# Nanobody swaps against a glycoside hydrolase family 104 protein

The surface this nanobody covers combines a largely hydrophobic patch on several helices, a glycine-rich loop and a stretch of strands. It belongs to a glycoside hydrolase family 104 protein from Pseudomonadota.

Target sequence: MIEKLRAALADTNVRAFLHVIRAGEGTADDDGYRRQFGGELFTDFSRHPNRAITKTLGDKQLTSTAAGAYQFLGRTWSECQAALNLPDFSPASQDLAAVFLIARRKGLRACHSRPS

Starting nanobody (VHH, 124 residues): QVQLVESGGGLVQPGGSLRLSCAASGFTLDLYVMGWFRQDPGKEREFVAALYSLSGGGAYADSVKGRFTISRDNAKNTLYLQMNNPKPEDTAVYYCARRRPGYYGFGAGDYGYWGQGTQVTVSS

Backbone model:
């Protein structure tokens, strides 16, 4: 399983697709793998920061654990990490998780061939 | 040409439910961070919810967390907002929006494409 994902990451088209996703997530820059919700950066790649960050927007507050180049929520990261046995939250691990989610997305479309 | 078309607004009773839809065309919806905003007359548009592109998880304003759910159907290229247990203060025009590439904020200025809006009225 994970070896197929590693092979997919070697494909230039897959890497280009990931960059499009990162552009949409606001993480296509050099610091994108270290970006948390609201733009704050983390430094430790040993794990997903899993930090609930609260920002004020007008008179409302917004809280999220999103982190990394693909803005993984802490829960979503835990699922990917367990499924792939990822050792850390490094850029390489983040890219593997991203390809895993893309592959799952295609499988979900197959399972939902018509509106449920 | 990028288009976002909201539908599903209307009158709903407190404690009821309503689902808003946003049909997207001209782009693949799941490549972007999509959002729902709302606007009271005389006020600026305020953030309601956003759906992350790849992770598929949502971020919510604290005033709607636990009551509203953002989701998408990639096959239909359509974004949804499920509004459960609406309150009179949820009355507003609701807008679907796409975040500008290269942005990571959730303010209205971080979003570059908008639908026409759909009115939701929660009776008191």
């Amino acid at each position: 399983m994970i070896e197929k994902l590693r092979a997919a990451l070697a494909d230039t088209n897959v890497r280009a697709f990931l960059h499009v996703i990162r552009a949409g997530e606001g993480t296509a820059d050099d610091d994108g793998y270290r970006r948390q919700f609201g733009g704050e950066l983390f430094t430790d790649f040993s794990r997903h920061p899993n930090r609930a960050i609260t920002k004020t927007l007008g008179d409302k507050q917004l809280t999220s654990t999103a982190a990394g180049a693909y803005q993984f929520l802490g829960r979503t990261w835990s699922e990917c990490q367990a499924a792939l046995n990822l050792p850390d939250f490094s850029p390489a691990s983040q890219d593997l998780a991203a390809v895993f989610l893309i592959a799952r997305r295609k499988g979900l479309r197959a399972c939902h061939s018509r509106p449920s | 040409q990028v288009q976002l078309v909201e539908s599903g607004g209307g009158l709903v009773q407190p404690g009821g439910s309503l689902r808003l839809s946003c049909a997207a065309s001209g782009f693949t919806l799941d490549l972007y961070v999509m959002g729902w905003f709302r606007q009271d007359p005389g006020k600026e548009r305020e953030f309601v919810a956003a759906l992350y592109s790849l992770s598929g998880g949502g971020a919510y304003a604290d005033s709607v967390k636990g009551r509203f759910t953002i989701s998408r159907d990639n096959a239909k290229n359509t974004l949804y907002l499920q509004m459960n247990n609406p309150k009179p203060e949820d009355t507003a025009v609701y807008y679907c929006a796409r975040r500008r590439p290269g942005y990571y904020g959730f303010g209205a200025g971080d979003y570059g494409y908008w639908g026409q809006g759909t009115q939701v009225t929660v009776s008191s």

All structures and effects on binding here are computed from a model's assessment of the interface, and none is measured. Residues are numbered sequentially along each chain, without an antibody numbering scheme. Every swap is in the binder, and each mutant is made from and compared with the baseline, the best design up to that point.

## Y104F

Y104, in the binder's CDR3 loop, rests against target R35, G38 and G39. Binding with Y104F is predicted to worsen sharply, and the mutant has no reliable pose. Only the hydroxyl is removed, so a polar group may be useful beside this target loop, although the tyrosine shows no hydrogen bond that would confirm it.

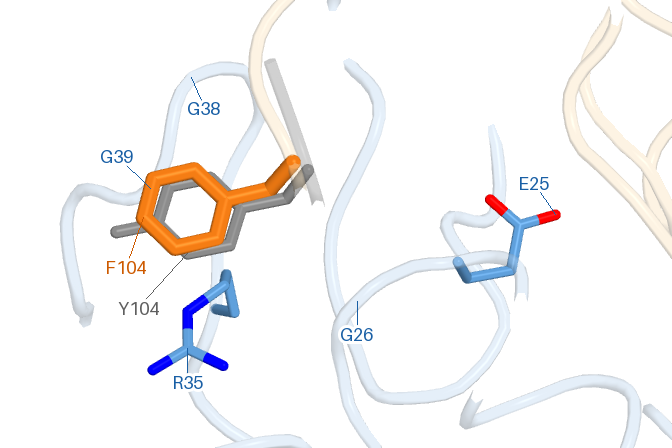
Y104F near target R35, G38 and G39, with the old side chain in gray, the new one in orange and target residues in blue. Each close-up shows one of several predicted models, with close polar atoms joined by dashes; the text follows the consensus of the predictions, so the two can differ.

## V33P+A59G+G107A

Binder V33 sits against target E25, while binder A59 and G107 graze target L62 and L57, respectively. Consider V33P+A59G+G107A, which tends to worsen modelled binding.

P33 touches target G24 and E25. Binder Y52 trades target Q71 and L73 for F37, and binder R99 loses its hydrogen bond to the target E25 backbone. The loops may have shifted, but no single swap can be blamed.

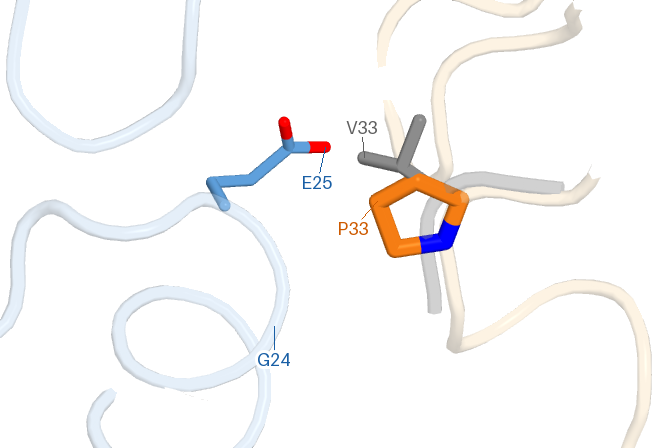
V33P beside target G24 and E25.

## R99Q

Binder R99, in CDR3, hydrogen-bonds to the backbone of target E25. Under R99Q, predicted binding to the target is far worse, and no dependable complex emerges. Glutamine can donate hydrogen bonds too, but it probably lacks the reach or charge needed here.

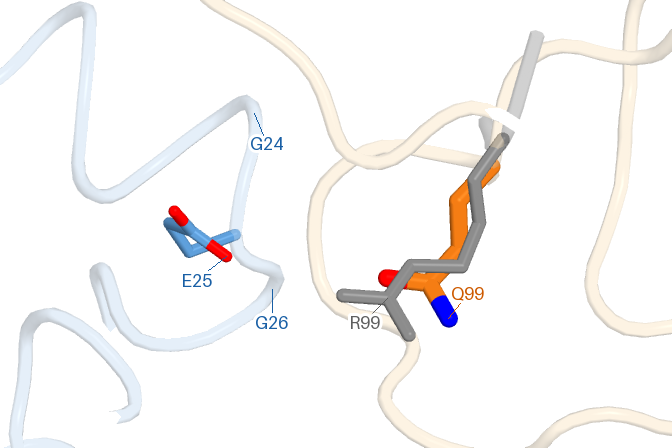
R99Q with target G24, E25 and G26.

## L54F

L54, in the binder's CDR2 loop, nestles among target I21, Y70, A98, L101 and I102, and its backbone bonds to target E25. In the event of L54F, affinity is expected to decrease steeply. The nanobody can no longer be placed with confidence, perhaps because a rigid ring does not fit this hydrophobic pocket.

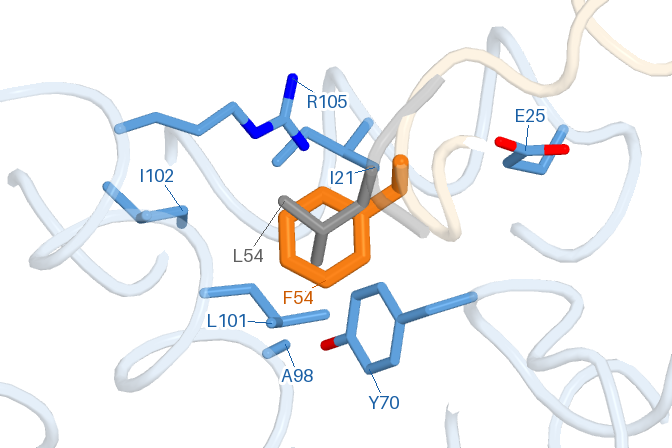
L54F among target I21, Y70, A98, L101 and I102.

## R99S

This swap puts serine in place of the binder arginine that reaches the target E25 backbone. R99S is a large predicted loss for binding and leaves the pose uncertain. Together with R99Q, it suggests that a shorter, neutral polar side chain cannot stand in for arginine.

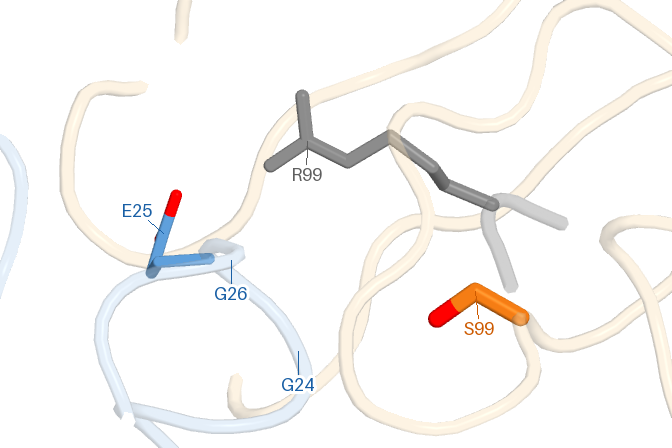
R99S with target G24, E25 and G26.

## D30A+Y52I+P101W

Binder D30 forms salt bridges with target R105 and R109, and binder P101 touches target A23. Binder Y52 hydrogen-bonds to target S64 and lies against A66, Q71 and L73. Taken together, D30A+Y52I+P101W hurts predicted binding.

A30 has no lasting contact, I52 only skims the tyrosine's site, and W101 meets target V20 and A23. Lost charge pairing and looser packing may outweigh the added tryptophan contact, but the effects cannot be separated.

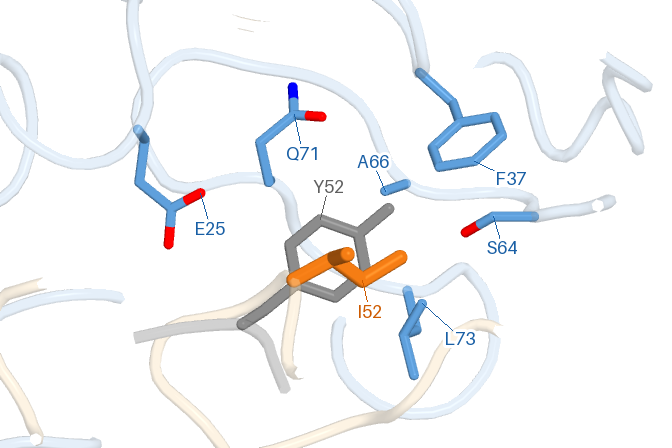
Y52I facing target S64, A66, Q71 and L73.

## S53F+L54W+P101H

Binder S53 touches target E25 and bonds through its backbone to target E25 and R105. Binder L54 fills the hydrophobic pocket, and binder P101 meets target A23. Modelled binding with S53F+L54W+P101H worsens greatly, with no trustworthy pose. Adjacent bulky rings could crowd the pocket, in line with L54F, though the histidine may also contribute.

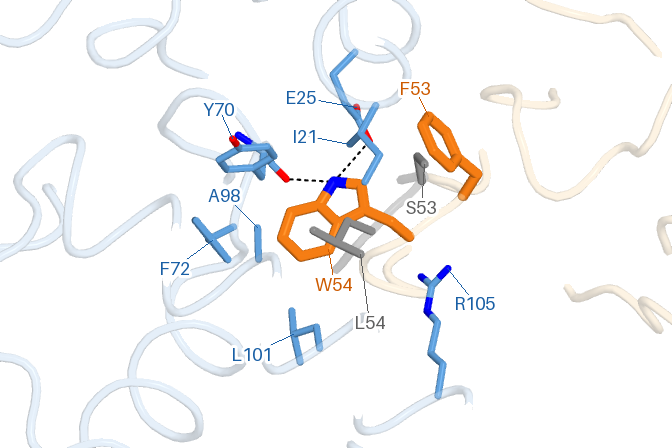
L54W and S53F near target I21, E25, Y70 and L101.

## F106L

Binder F106, in CDR3, leans on target F37 and L62. Consider F106L, which is computed to weaken binding severely. No clear pose remains, so leucine may be too small, or the wrong shape, to span these two hydrophobic residues.

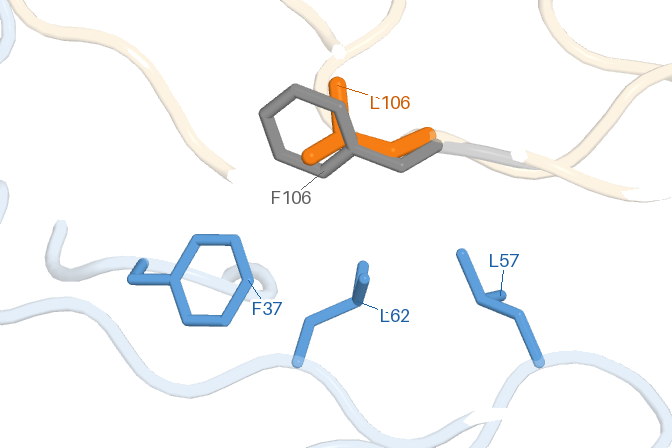
F106L beside target F37, L57 and L62.

## G56D

Binder G56, in CDR2, has no consistent contact with the target. Under G56D, predicted binding is better, and the swap joins the baseline.

The D56 backbone hydrogen-bonds to target T76, while neighboring binder S55 now touches target L73 and bonds to its backbone. No salt bridge appears, so the benefit may come from replacing a flexible glycine and settling the loop.

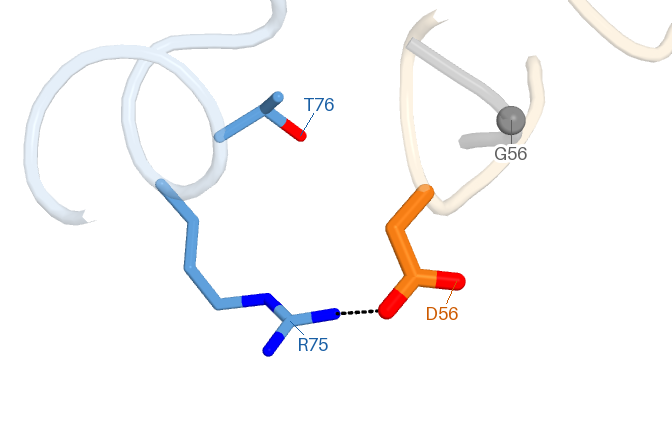
G56D next to target R75 and T76.

## Y104N

In the G56D baseline, binder Y104 still lies on target R35, G38 and G39. In the event of Y104N, predicted affinity stays about where it is, and the swap is not kept.

N104 only brushes target E25, G26, R35 and G39. Polarity may matter more here than ring packing, although Y104F comes from a different baseline and is not a clean comparison.

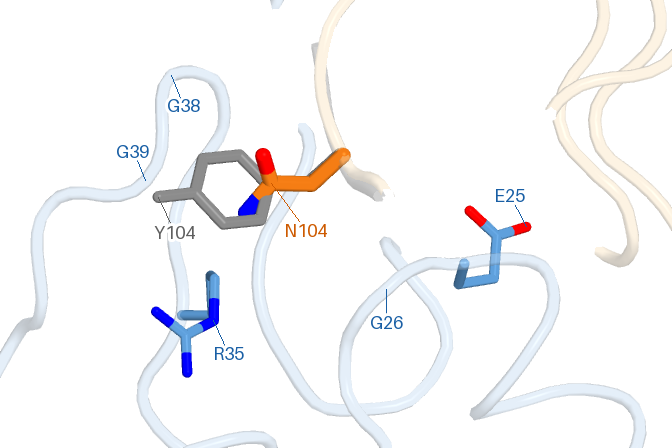
Y104N near target G26, R35, G38 and G39.

## S53Y

Binder S53 sits against target E25, with backbone bonds to target E25 and R105. S53Y is a heavy loss for modelled binding, and the complex has no settled arrangement. A large aromatic ring may push this part of CDR2 away from its partners.

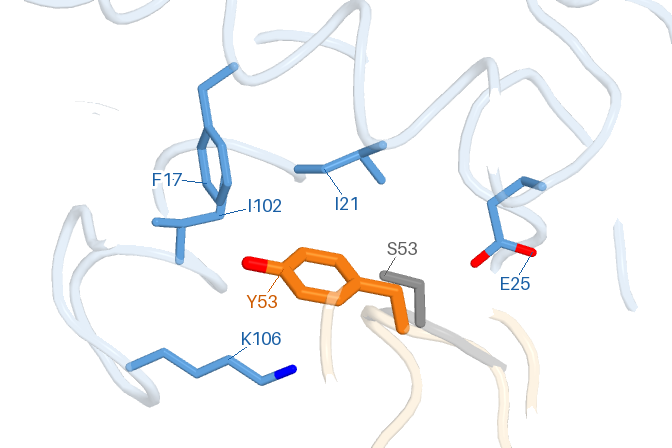
S53Y with target F17, I21, E25 and I102.

## L54V+P101M+Y104Q

In this baseline, binder L54 contacts target I21, Y70 and A98, binder P101 meets target A23, and binder Y104 covers target R35, G38 and G39. As for L54V+P101M+Y104Q, it hurts computed binding.

V54 stays in the pocket and adds target L101, M101 adds target G24, and Q104 hydrogen-bonds to target R35 and the G26 backbone. However, binder S55 loses its packing against target L73 and T76, and binder L31 leaves target V20. These losses may outweigh the gains, though which swap causes them is unclear.

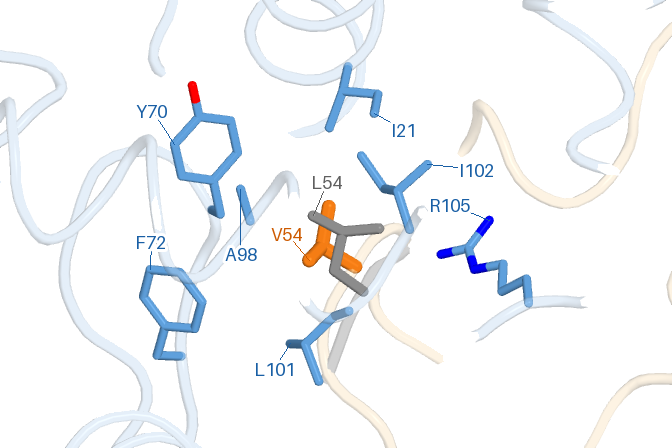
L54V among target I21, Y70, A98 and L101.

## Y52F

Binder Y52 hydrogen-bonds to target S64 and rests on target A66, Q71 and L73. Binding with Y52F is predicted to improve, making Y52F+G56D the baseline.

F52 gives up the hydrogen bond but keeps the packing, and both it and binder A59 now touch target F37. Without the hydroxyl, the ring probably sits more comfortably against this nonpolar neighbor.

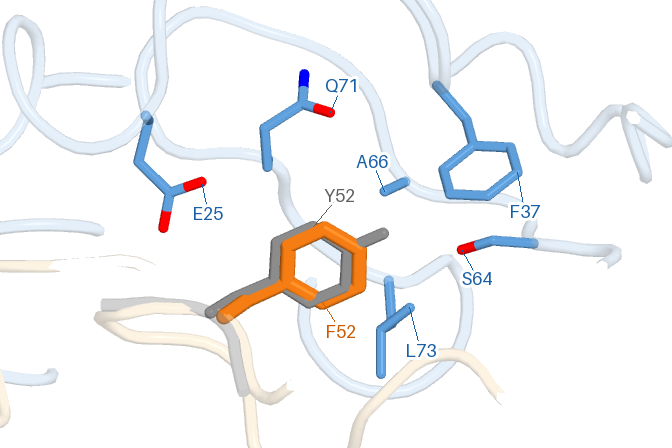
Y52F facing target F37, S64, A66, Q71 and L73.

## S53Y on Y52F+G56D

Binder S53, now next to F52, retains its contact with target E25 and its backbone bonds to target E25 and R105. Consider S53Y in this setting, where it greatly worsens predicted binding. The pose is again unreliable, suggesting that the neighboring swap makes no room for the ring.

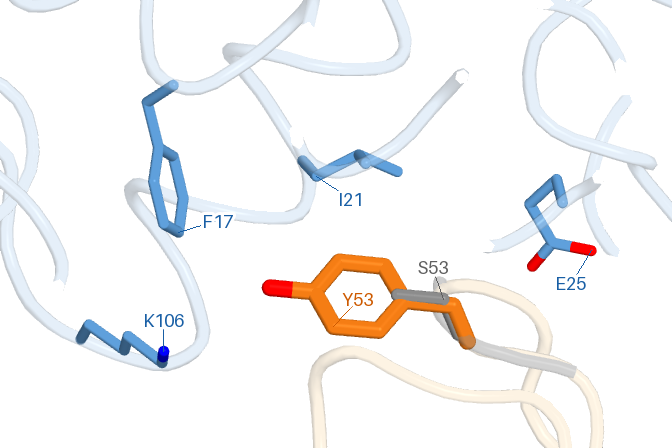
S53Y with target F17, I21, E25 and K106.

## S53L+Y103H+A108L

Binder S53 lies on target E25, binder Y103 lightly touches target G24, E25 and G26, and binder A108 has no stable contact. Under S53L+Y103H+A108L, modelled binding is better, and all three swaps enter the baseline.

L53 keeps the backbone bonds to target E25 and R105 and extends its packing to target I21 and G24. H103 remains a glancing contact, and L108 finds no steady partner. Elsewhere, binder L54 gains target I102 and framework K65 bonds to the target T63 backbone, while binder L31 loses target I21. Packing by L53 is a plausible cause, but no mutant isolates it.

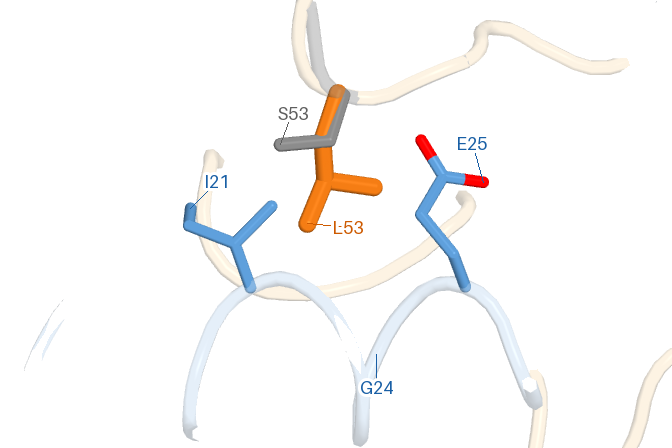
S53L beside target I21, G24 and E25.

## G58P

Binder G58, in CDR2, just grazes target L73. In the event of G58P, affinity is expected to fall a long way.

P58 makes no lasting contact. Binder D56 and K65 lose their hydrogen bonds to target T76 and T63, respectively, and binder V33 leaves target E25. Proline restricts the backbone and probably distorts a loop shape that glycine allows.

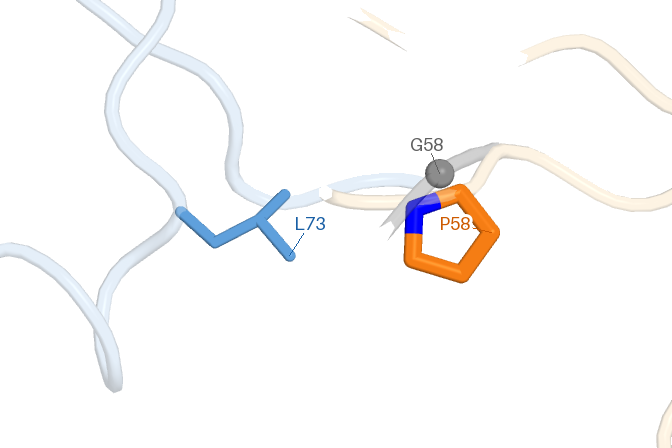
G58P near target L73.

## V33L

Binder V33, in CDR1, presses against target E25. V33L is roughly binding-neutral in the prediction, so the baseline keeps valine. L33 only skims target G24 and E25, while binder R99 gains a hydrogen bond to the target G24 backbone. These changes may offset each other.

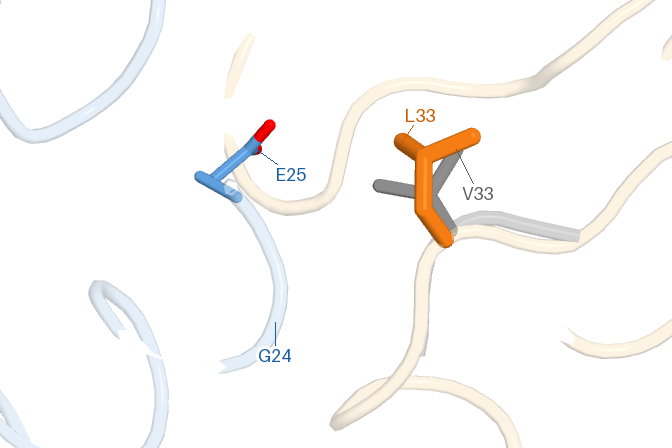
V33L beside target G24 and E25.

## L53K

Binder L53 covers target I21, G24 and E25. Let's talk about L53K. It badly hurts predicted binding and yields no credible pose. Although target E25 is acidic, the cost of burying a charge beside target I21 may exceed any gain from pairing.

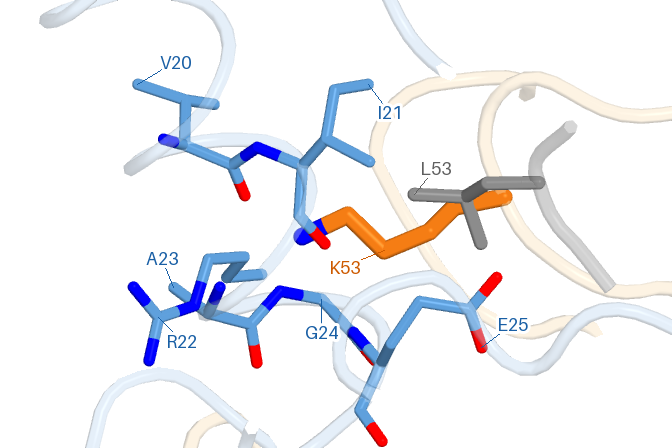
L53K laid onto the earlier design's pose, with target V20, I21, G24 and E25.

## L54H

Binder L54 sits among target I21, Y70, A98 and I102. Computed binding with L54H worsens sharply.

H54 retains only target I21 and I102. Binder S55 loses its bond to the target L73 backbone, and binder D56 comes close to the like-charged target E79. A flat, polar ring probably fills the pocket poorly and displaces the loop.

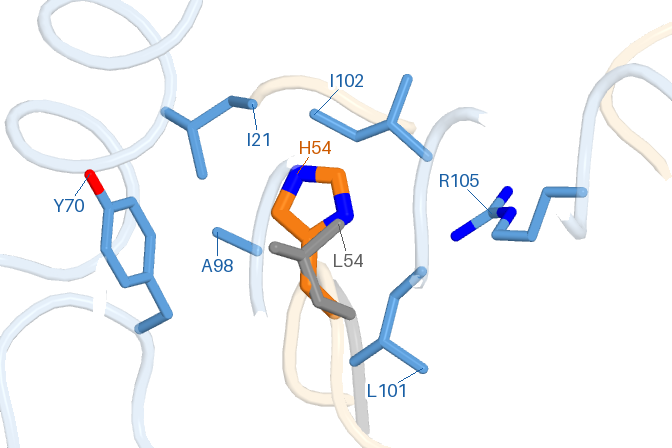
L54H among target I21, Y70, A98 and I102.

## Y52F+S53L+G56D+Y103H+A108L

The best design overall carries these five swaps. It is predicted to bind far better than the starting nanobody, and its interface is modelled with confidence.

Final sequence: QVQLVESGGGLVQPGGSLRLSCAASGFTLDLYVMGWFRQDPGKEREFVAALFLLSDGGAYADSVKGRFTISRDNAKNTLYLQMNNPKPEDTAVYYCARRRPGHYGFGLGDYGYWGQGTQVTVSS

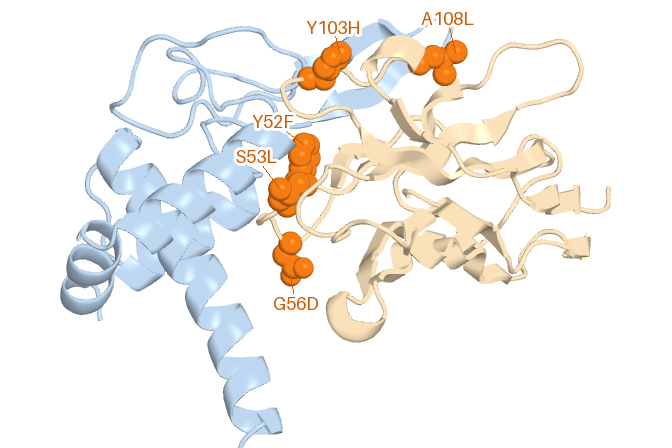
The whole final complex, with the target in pale blue, the binder in pale orange and the side chains that differ from the start as orange spheres.

The predictions favor an interface centered on the binder's CDR2. They prefer phenylalanine at 52 against target F37, A66, Q71 and L73, and leucine at 54 in the pocket formed by target I21, Y70, A98 and I102. Leucine at binder position 53 appears to suit target I21 and G24, though it shares credit with Y103H and A108L. Binder S55 and D56 add hydrogen bonds along target Q71, L73, R75 and T76.

In CDR3, the predictions favor arginine at 99 for the target E25 backbone and phenylalanine at 106 for target F37 and L62. Binder position 104 accepts tyrosine or asparagine, both with a polar tip. Framework F47, D62 and K65 contact the target between L57 and T63, but no mutant tests them.

The binder changes to avoid, on these predictions, are rings at 53 or 54, lysine at 53, proline at 58, shorter neutral residues at 99, phenylalanine at 104 and leucine at 106.